The target is a bacterial haloacid dehalogenase, or possibly one domain of it.

Target sequence: MKLVIVDLDGTLFDTKDVNYQAYKEAIAPYGYDMDYKYYCEFCNGRHYLDFLPQITTDDKEILTAIHNAKKMAYRNHLDKAKLNNGLVDIIRLMKSEYKTAVVTTASRDNCYDILNQFNLIELFDLILTHDDVTKAKPNPEGFLKAMHHFNVTPADTIIFEDSDVGLEAAKRSGAYYYRTYCFN

Starting minibinder sequence: MSDFLDFFSDEEMEEIFDDAISFLADLHERNPPPNPKPSKIVLDLLEFLKKAMREFRRRRARRRR

Co-folded model of the target and the binder:
Amino acid sequence: MKLVIVDLDGTLFDTKDVNYQAYKEAIAPYGYDMDYKYYCEFCNGRHYLDFLPQITTDDKEILTAIHNAKKMAYRNHLDKAKLNNGLVDIIRLMKSEYKTAVVTTASRDNCYDILNQFNLIELFDLILTHDDVTKAKPNPEGFLKAMHHFNVTPADTIIFEDSDVGLEAAKRSGAYYYRTYCFN
Amino acid sequence: MSDFLDFFSDEEMEEIFDDAISFLADLHERNPPPNPKPSKIVLDLLEFLKKAMREFRRRRARRRR
Repeated sequence: MKLVIVDLDGTLFDTKDVNYQAYKEAIAPYGYDMDYKYYCEFCNGRHYLDFLPQITTDDKEILTAIHNAKKMAYRNHLDKAKLNNGLVDIIRLMKSEYKTAVVTTASRDNCYDILNQFNLIELFDLILTHDDVTKAKPNPEGFLKAMHHFNVTPADTIIFEDSDVGLEAAKRSGAYYYRTYCFN
Repeated sequence: MSDFLDFFSDEEMEEIFDDAISFLADLHERNPPPNPKPSKIVLDLLEFLKKAMREFRRRRARRRR
């Protein structure tokens, strides 16, 4: 049996603008704002605990509240996402002979929201999110968990990823991988 | 090969194949050395795509008769 795994942010979707607007909305009630250029250069693709304290507060309860608000706001900005049509189309063709999975650092709520928006839930046999792993990329846990789920070896697995940490996770998993270049 | 080839119109299937081929071509172009020689899993994918295209064209030819 063969497996194809795709990342979500920067691979299946360009979500930069979705995430930016969701965070901007989430922090506004606390009196904070977020510069678009700063977000794109220093925040996009990182876990919220790695960048929000520098822009907002180091109060962990407030950071958790902001993250929860961001997860709720995300669905308000899904029209700003750009789908990687070529990747979707190759996954559609592969599905007859490959198991298909998403492995993402995104929260479960955000992952399901964007996949539902684009009617892609059924394209994937398995969806693993931040909530399904104990160790984030570049740890290969998520990729290995997907392989274990289908009883597939790394030699029978292809991973599509766009980020350095995601590609390192893919390399550590032992699977074959492609660096995906998002829409520019 | 599943029956998904029949879920889409001929025009939609042409677009799906075009998108898929363009995507792989772009990946290959953008992943220059040390991009290694394709592994067995990649060669199997390329052979699968070739087979799927031939089956689609065969079905289309029968429908246009």

All structures and binding outcomes here are computer predictions, not measurements.

Our first candidate carries M1E, I41V and F48W, and its predicted binding is weaker than that of the starting design, our template. In the binder's third helix, I41 lies against target K2, Y98, D156, I158 and Y176, while the shorter valine reaches only I158 and Y176. Nearby, tryptophan at 48 keeps target L93 but gives up M94 and E97. The binder's first residue hardly touches the target either way. Thinner packing along the third helix is the likely cost, and we keep the template.

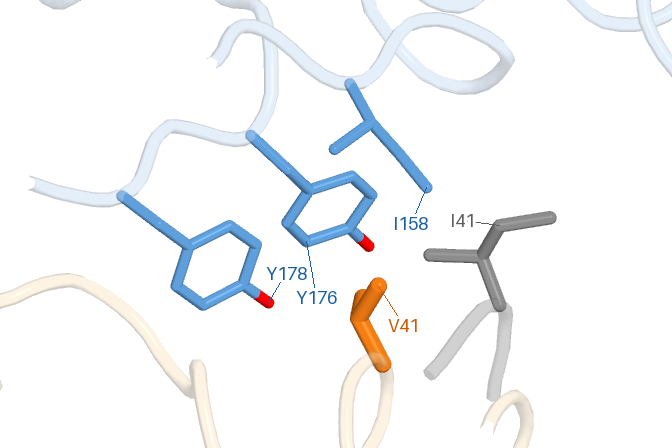
I41V near target I158, Y176 and Y178, old binder overlaid on the new pose, with the old side chain gray, the new orange and target residues blue. These views use one predicted model apiece and draw its polar contacts as dashes; only those that persist from model to model count as bonds in the text.

Next come I16V and F23I, both in the second helix, and predicted binding is far weaker. In the template, I16 rests on target D89 and L93, and F23 spreads over G86, L87, I90, F160 and T180. The model cannot place this candidate reliably, so we have no new contacts to read. Both replacements are smaller, and isoleucine may be a poor substitute for a broad, flat ring.

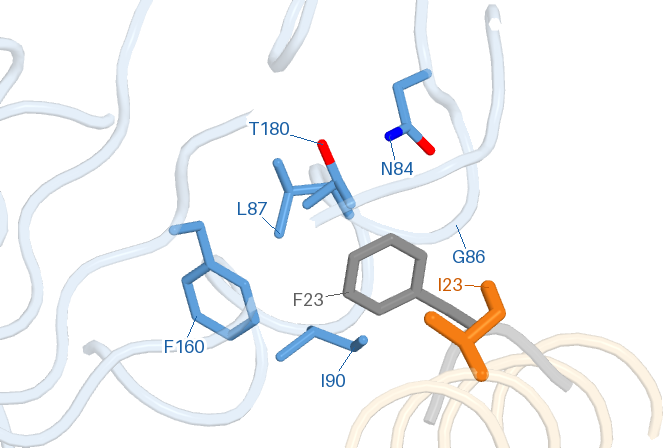
F23I with target N84, G86, L87, I90, F160 and T180.

With F4Y and I16R, predicted binding weakens. In the first helix, the tyrosine keeps phenylalanine's contacts with target R92 and L93 and adds a hydrogen bond to D89. The arginine forms a salt bridge to D89 but leaves L93, and binder D19, I41 and V42 also lose contacts. Perhaps exposed polar bonds, which compete with water, cannot repay the lost packing.

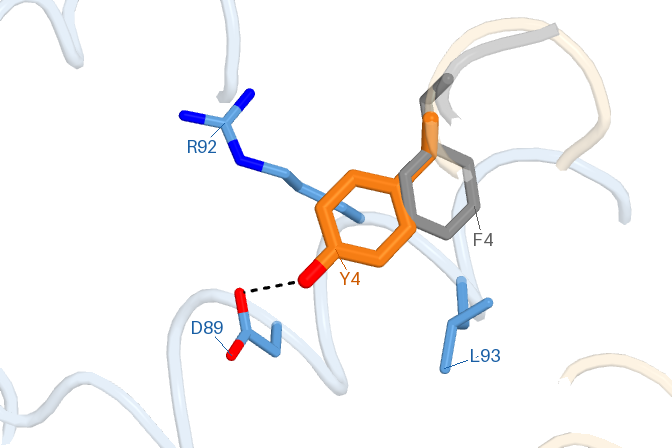
F4Y with target D89, R92 and L93, old binder overlaid on the new pose.

Pairing L24I with K51E also gives weaker predicted binding. Residue 24, in the second helix, touches target I90 before and after, and residue 51, in the third, has no lasting contact in either form. The contacts do not explain this result, and the starting design remains the template.

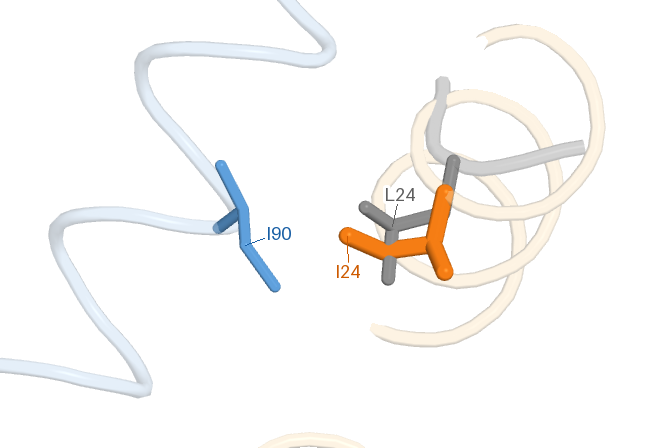
L24I beside target I90.

Now we try F4W, A20G and N31Y, and predicted binding is stronger. The larger ring at 4 keeps target R92 and L93, reaches K95 and hydrogen-bonds to the R92 backbone. Glycine at 20, in the second helix, only grazes D89 and I90, where alanine rested. In the following loop, tyrosine at 31 stays against R179 but loses asparagine's backbone hydrogen bond. Meanwhile, binder F8 gains target R92 and binder L24 gains F160, so removing a methyl group may let the helix settle closer. We cannot divide the credit, and all three mutations enter the template.

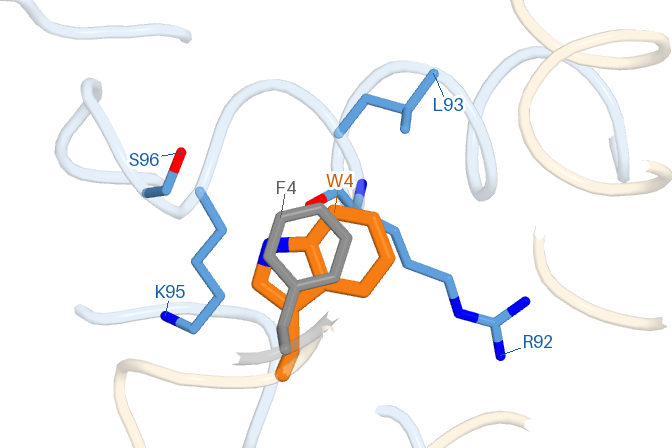
F4W with target R92, L93, K95 and S96.

The combination F17L, F23H and F48Y makes predicted binding much weaker, with no dependable pose. In the template, binder F17 in the second helix covers target L93, F48 meets L93 and E97, and F23 lies across a patch including L87, F160 and Y181. Histidine keeps a ring at 23 but is smaller and more polar, which may suit that patch badly. Shrinking 17 or adding a hydroxyl at 48 could also contribute.

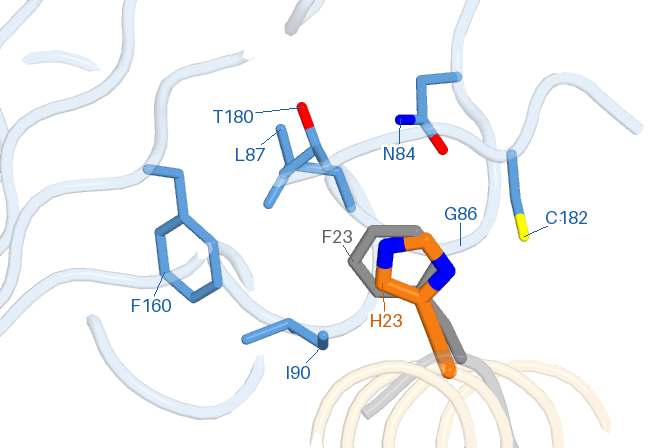
F23H with target N84, G86, L87, I90, F160, T180 and C182.

For D19E, L24Y and L49I, predicted binding again falls sharply, and the placement is uncertain. Binder D19, in the second helix, sits near target D89, and glutamate preserves that pairing of like charges. L24 fits against I90, F160 and Y178, where tyrosine may be too bulky. L49, in the third helix, touches I90 and L93, and isoleucine branches closer to the backbone, which could disturb that fit.

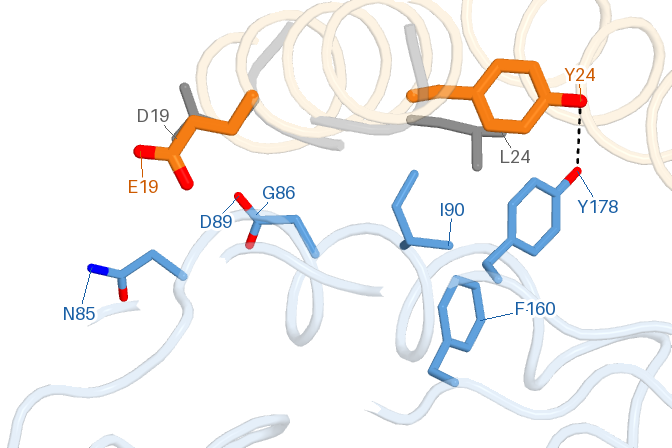
L24Y and D19E with target N85, G86, D89, I90, F160 and Y178.

Then we take D19N, G20A and F23E: predicted binding is far weaker. Asparagine replaces the like-charge pairing with a hydrogen bond to target D89, and alanine restores packing on D89 and I90. But glutamate at 23 touches only G86 and I90, abandoning L87, F160, Y181 and others, while binder L24 and L27 lose contacts too. A charge on this greasy patch is the likeliest cause, and it fits the pattern that every candidate replacing F23 has fared badly.

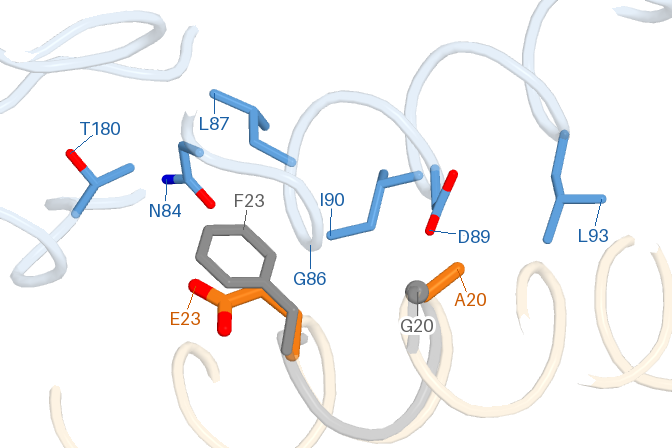
F23E and G20A with target N84, G86, L87, D89, I90, L93 and T180.

I16E, D26E and L27A, all in the second helix, leave predicted binding much weaker and the pose unresolved. Glutamate at 16 would put an acid by target D89 and L93. Lengthening D26 may upset its hydrogen bond to target Y181, and alanine probably cannot fill the space L27 occupies against F160, Y178, T180 and Y181.

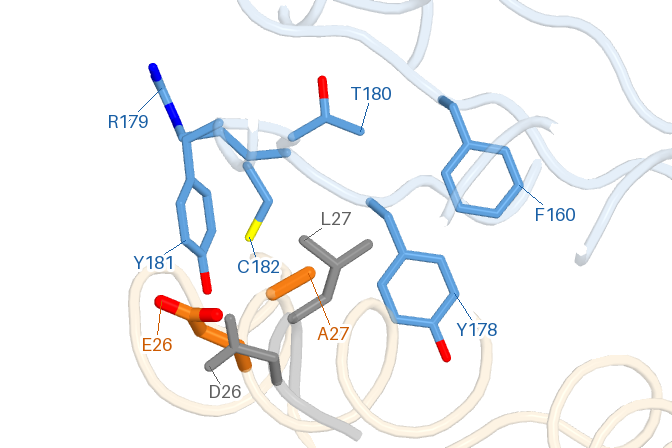
L27A and D26E with target F160, Y178, R179, T180, Y181 and C182.

A candidate with D26V, R30Y and L49I is likewise predicted to bind far more weakly, without a trustworthy pose. Valine's side chain cannot make D26's hydrogen bond to target Y181, and a rigid ring replaces the flexible R30 that leans on Y181 from the end of the second helix. L49I has now appeared in two large losses, though never alone.

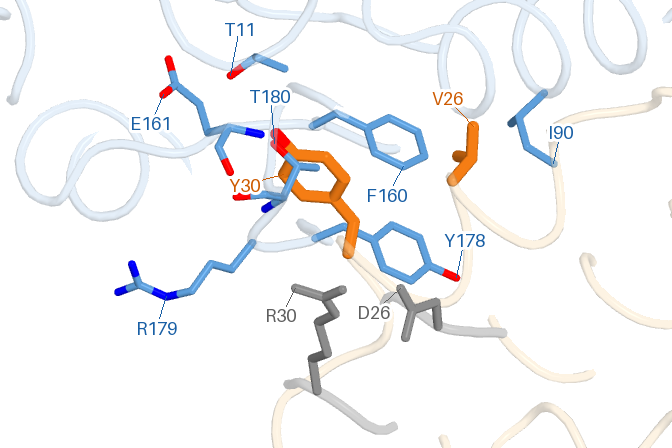
D26V and R30Y, overlaid on the template's pose, with target T11, I90, F160, E161, Y178, R179 and T180.

When we introduce F8Y, D44L and F48M, predicted binding drops steeply. Again there is no reliable pose, so we reason from the template. Binder F8, in a loop, lies on target R92, and F48 on L93 and E97. D44, in the third helix, forms a salt bridge with target K2 that leucine cannot make, which is one plausible cost.

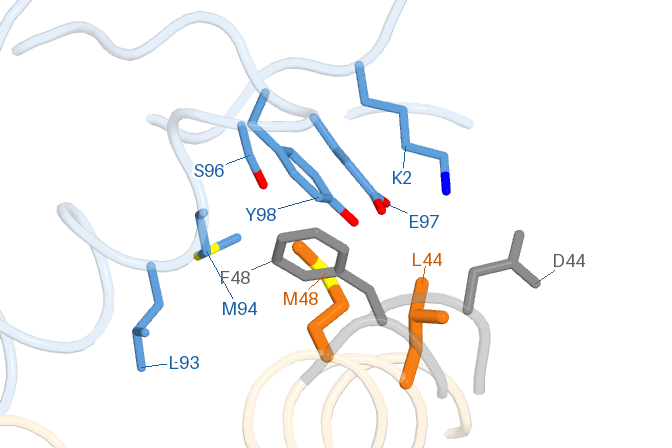
F48M and D44L with target K2, L93, M94, S96, E97 and Y98.

Next we combine D19S, F48M and A52F, and predicted binding strengthens. Serine removes the negative charge beside target D89 and hydrogen-bonds to it. Flexible methionine keeps L93 and E97 and adds M94 and Y98, so F48M can be tolerated, despite the previous result. Further along the third helix, phenylalanine at 52 reaches L93, where alanine had no lasting contact. Around them, binder W4 trades R92 for S96, F8 gains L93 and F17 loses it, and E15 comes near the like-charged D89. Better charge matching and fuller packing may both help, and this becomes the template.

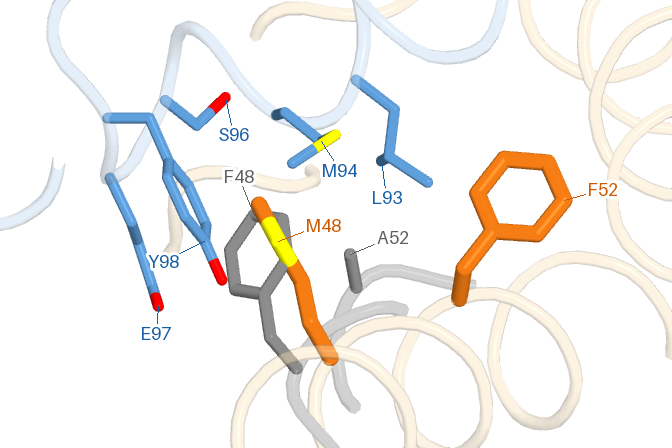
F48M and A52F with target L93, M94, S96, E97 and Y98.

S2E, K37P and I41K together give far weaker predicted binding and no convincing pose. Binder S2 and K37 are loop residues without lasting target contacts, though proline could reshape its loop. I41 nestles among target K2, Y98, D156 and I158, so lysine would bring a charge into a partly hydrophobic site, near another lysine.

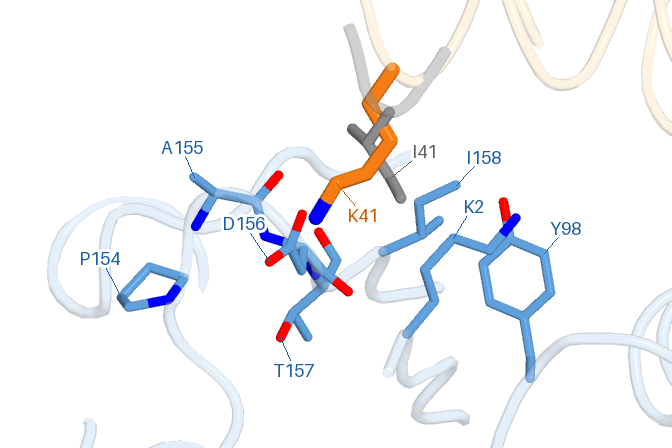
I41K, overlaid on the template's pose, with target K2, Y98, P154, A155, D156, T157 and I158.

With P38N and V42A, predicted binding comes out stronger. The mutated residues' own contacts say little: loop residue 38 stays off the target, and residue 42, in the third helix, touches Y176 either way. Elsewhere, binder P33 gains target Y178, the P34 backbone hydrogen-bonds to Y176, W4 reaches E97, and E15 leaves D89. A freer loop and a smaller neighbor may let the binder settle against the target's strand. Both mutations join the template.

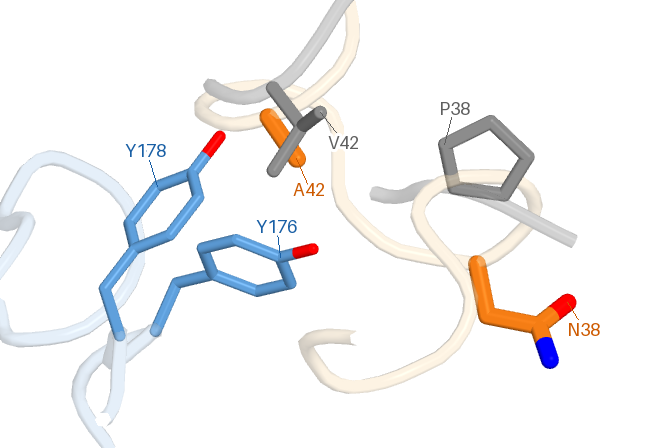
V42A and P38N with target Y176 and Y178.

Now consider S2E, R30E and I41K, for which predicted binding is much weaker. Residue 2 still has no lasting contact, and glutamate at 30 only brushes target Y181. Lysine at 41 hydrogen-bonds to the A155 backbone and touches I158 and Y176, but loses K2, Y98 and D156. Binder W4 also shifts from S96 and E97 back to R92. I41K is again a suspect, although S2E accompanies it both times. The template stays.

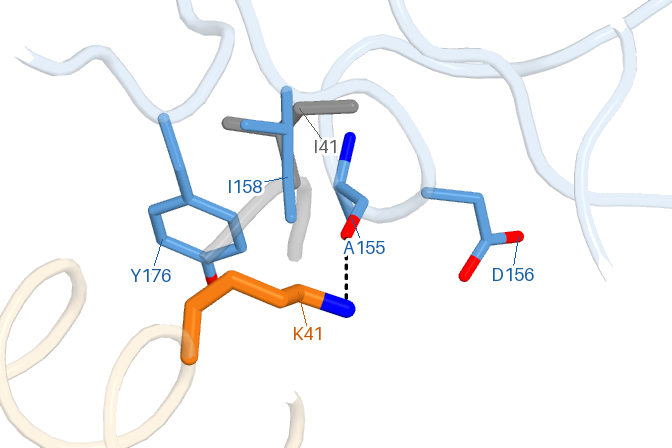
I41K with target A155, D156, I158 and Y176, old binder overlaid on the new pose.

The best design, then, carries F4W, D19S, A20G, N31Y, P38N, V42A, F48M and A52F. Its interface is confidently modeled, and its predicted binding is far stronger than at the start.

Final sequence: MSDWLDFFSDEEMEEIFDSGISFLADLHERYPPPNPKNSKIALDLLEMLKKFMREFRRRRARRRR

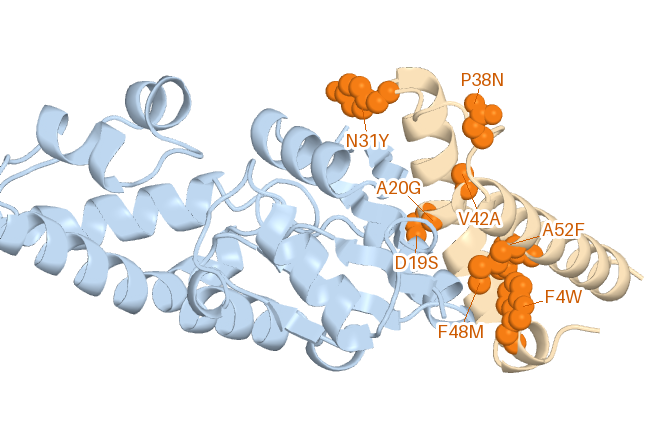
The final complex, target pale blue and binder pale orange, with side chains that differ from the start as orange spheres.

So what does this target want? Remembering that these mutations came in groups, the predictions favor broad hydrophobic coverage. Binder F23, L24 and L27 cover the patch around target L87, I90, F160 and Y181, while W4, F8, I16, M48 and F52 surround L93. I41 and L45 meet target I158 with aliphatic side chains, and small residues at 20 and 42 appear to suit the close fit. At the edges, the predictions favor a small neutral hydrogen-bonding residue at 19 facing target D89, aspartate at 26 and arginine at 30 by Y181, and a loop able to lie along Y176 and Y178. They argue against replacing F23, shrinking or charging 16 and 41, and trading hydrophobic packing for an extra polar bond.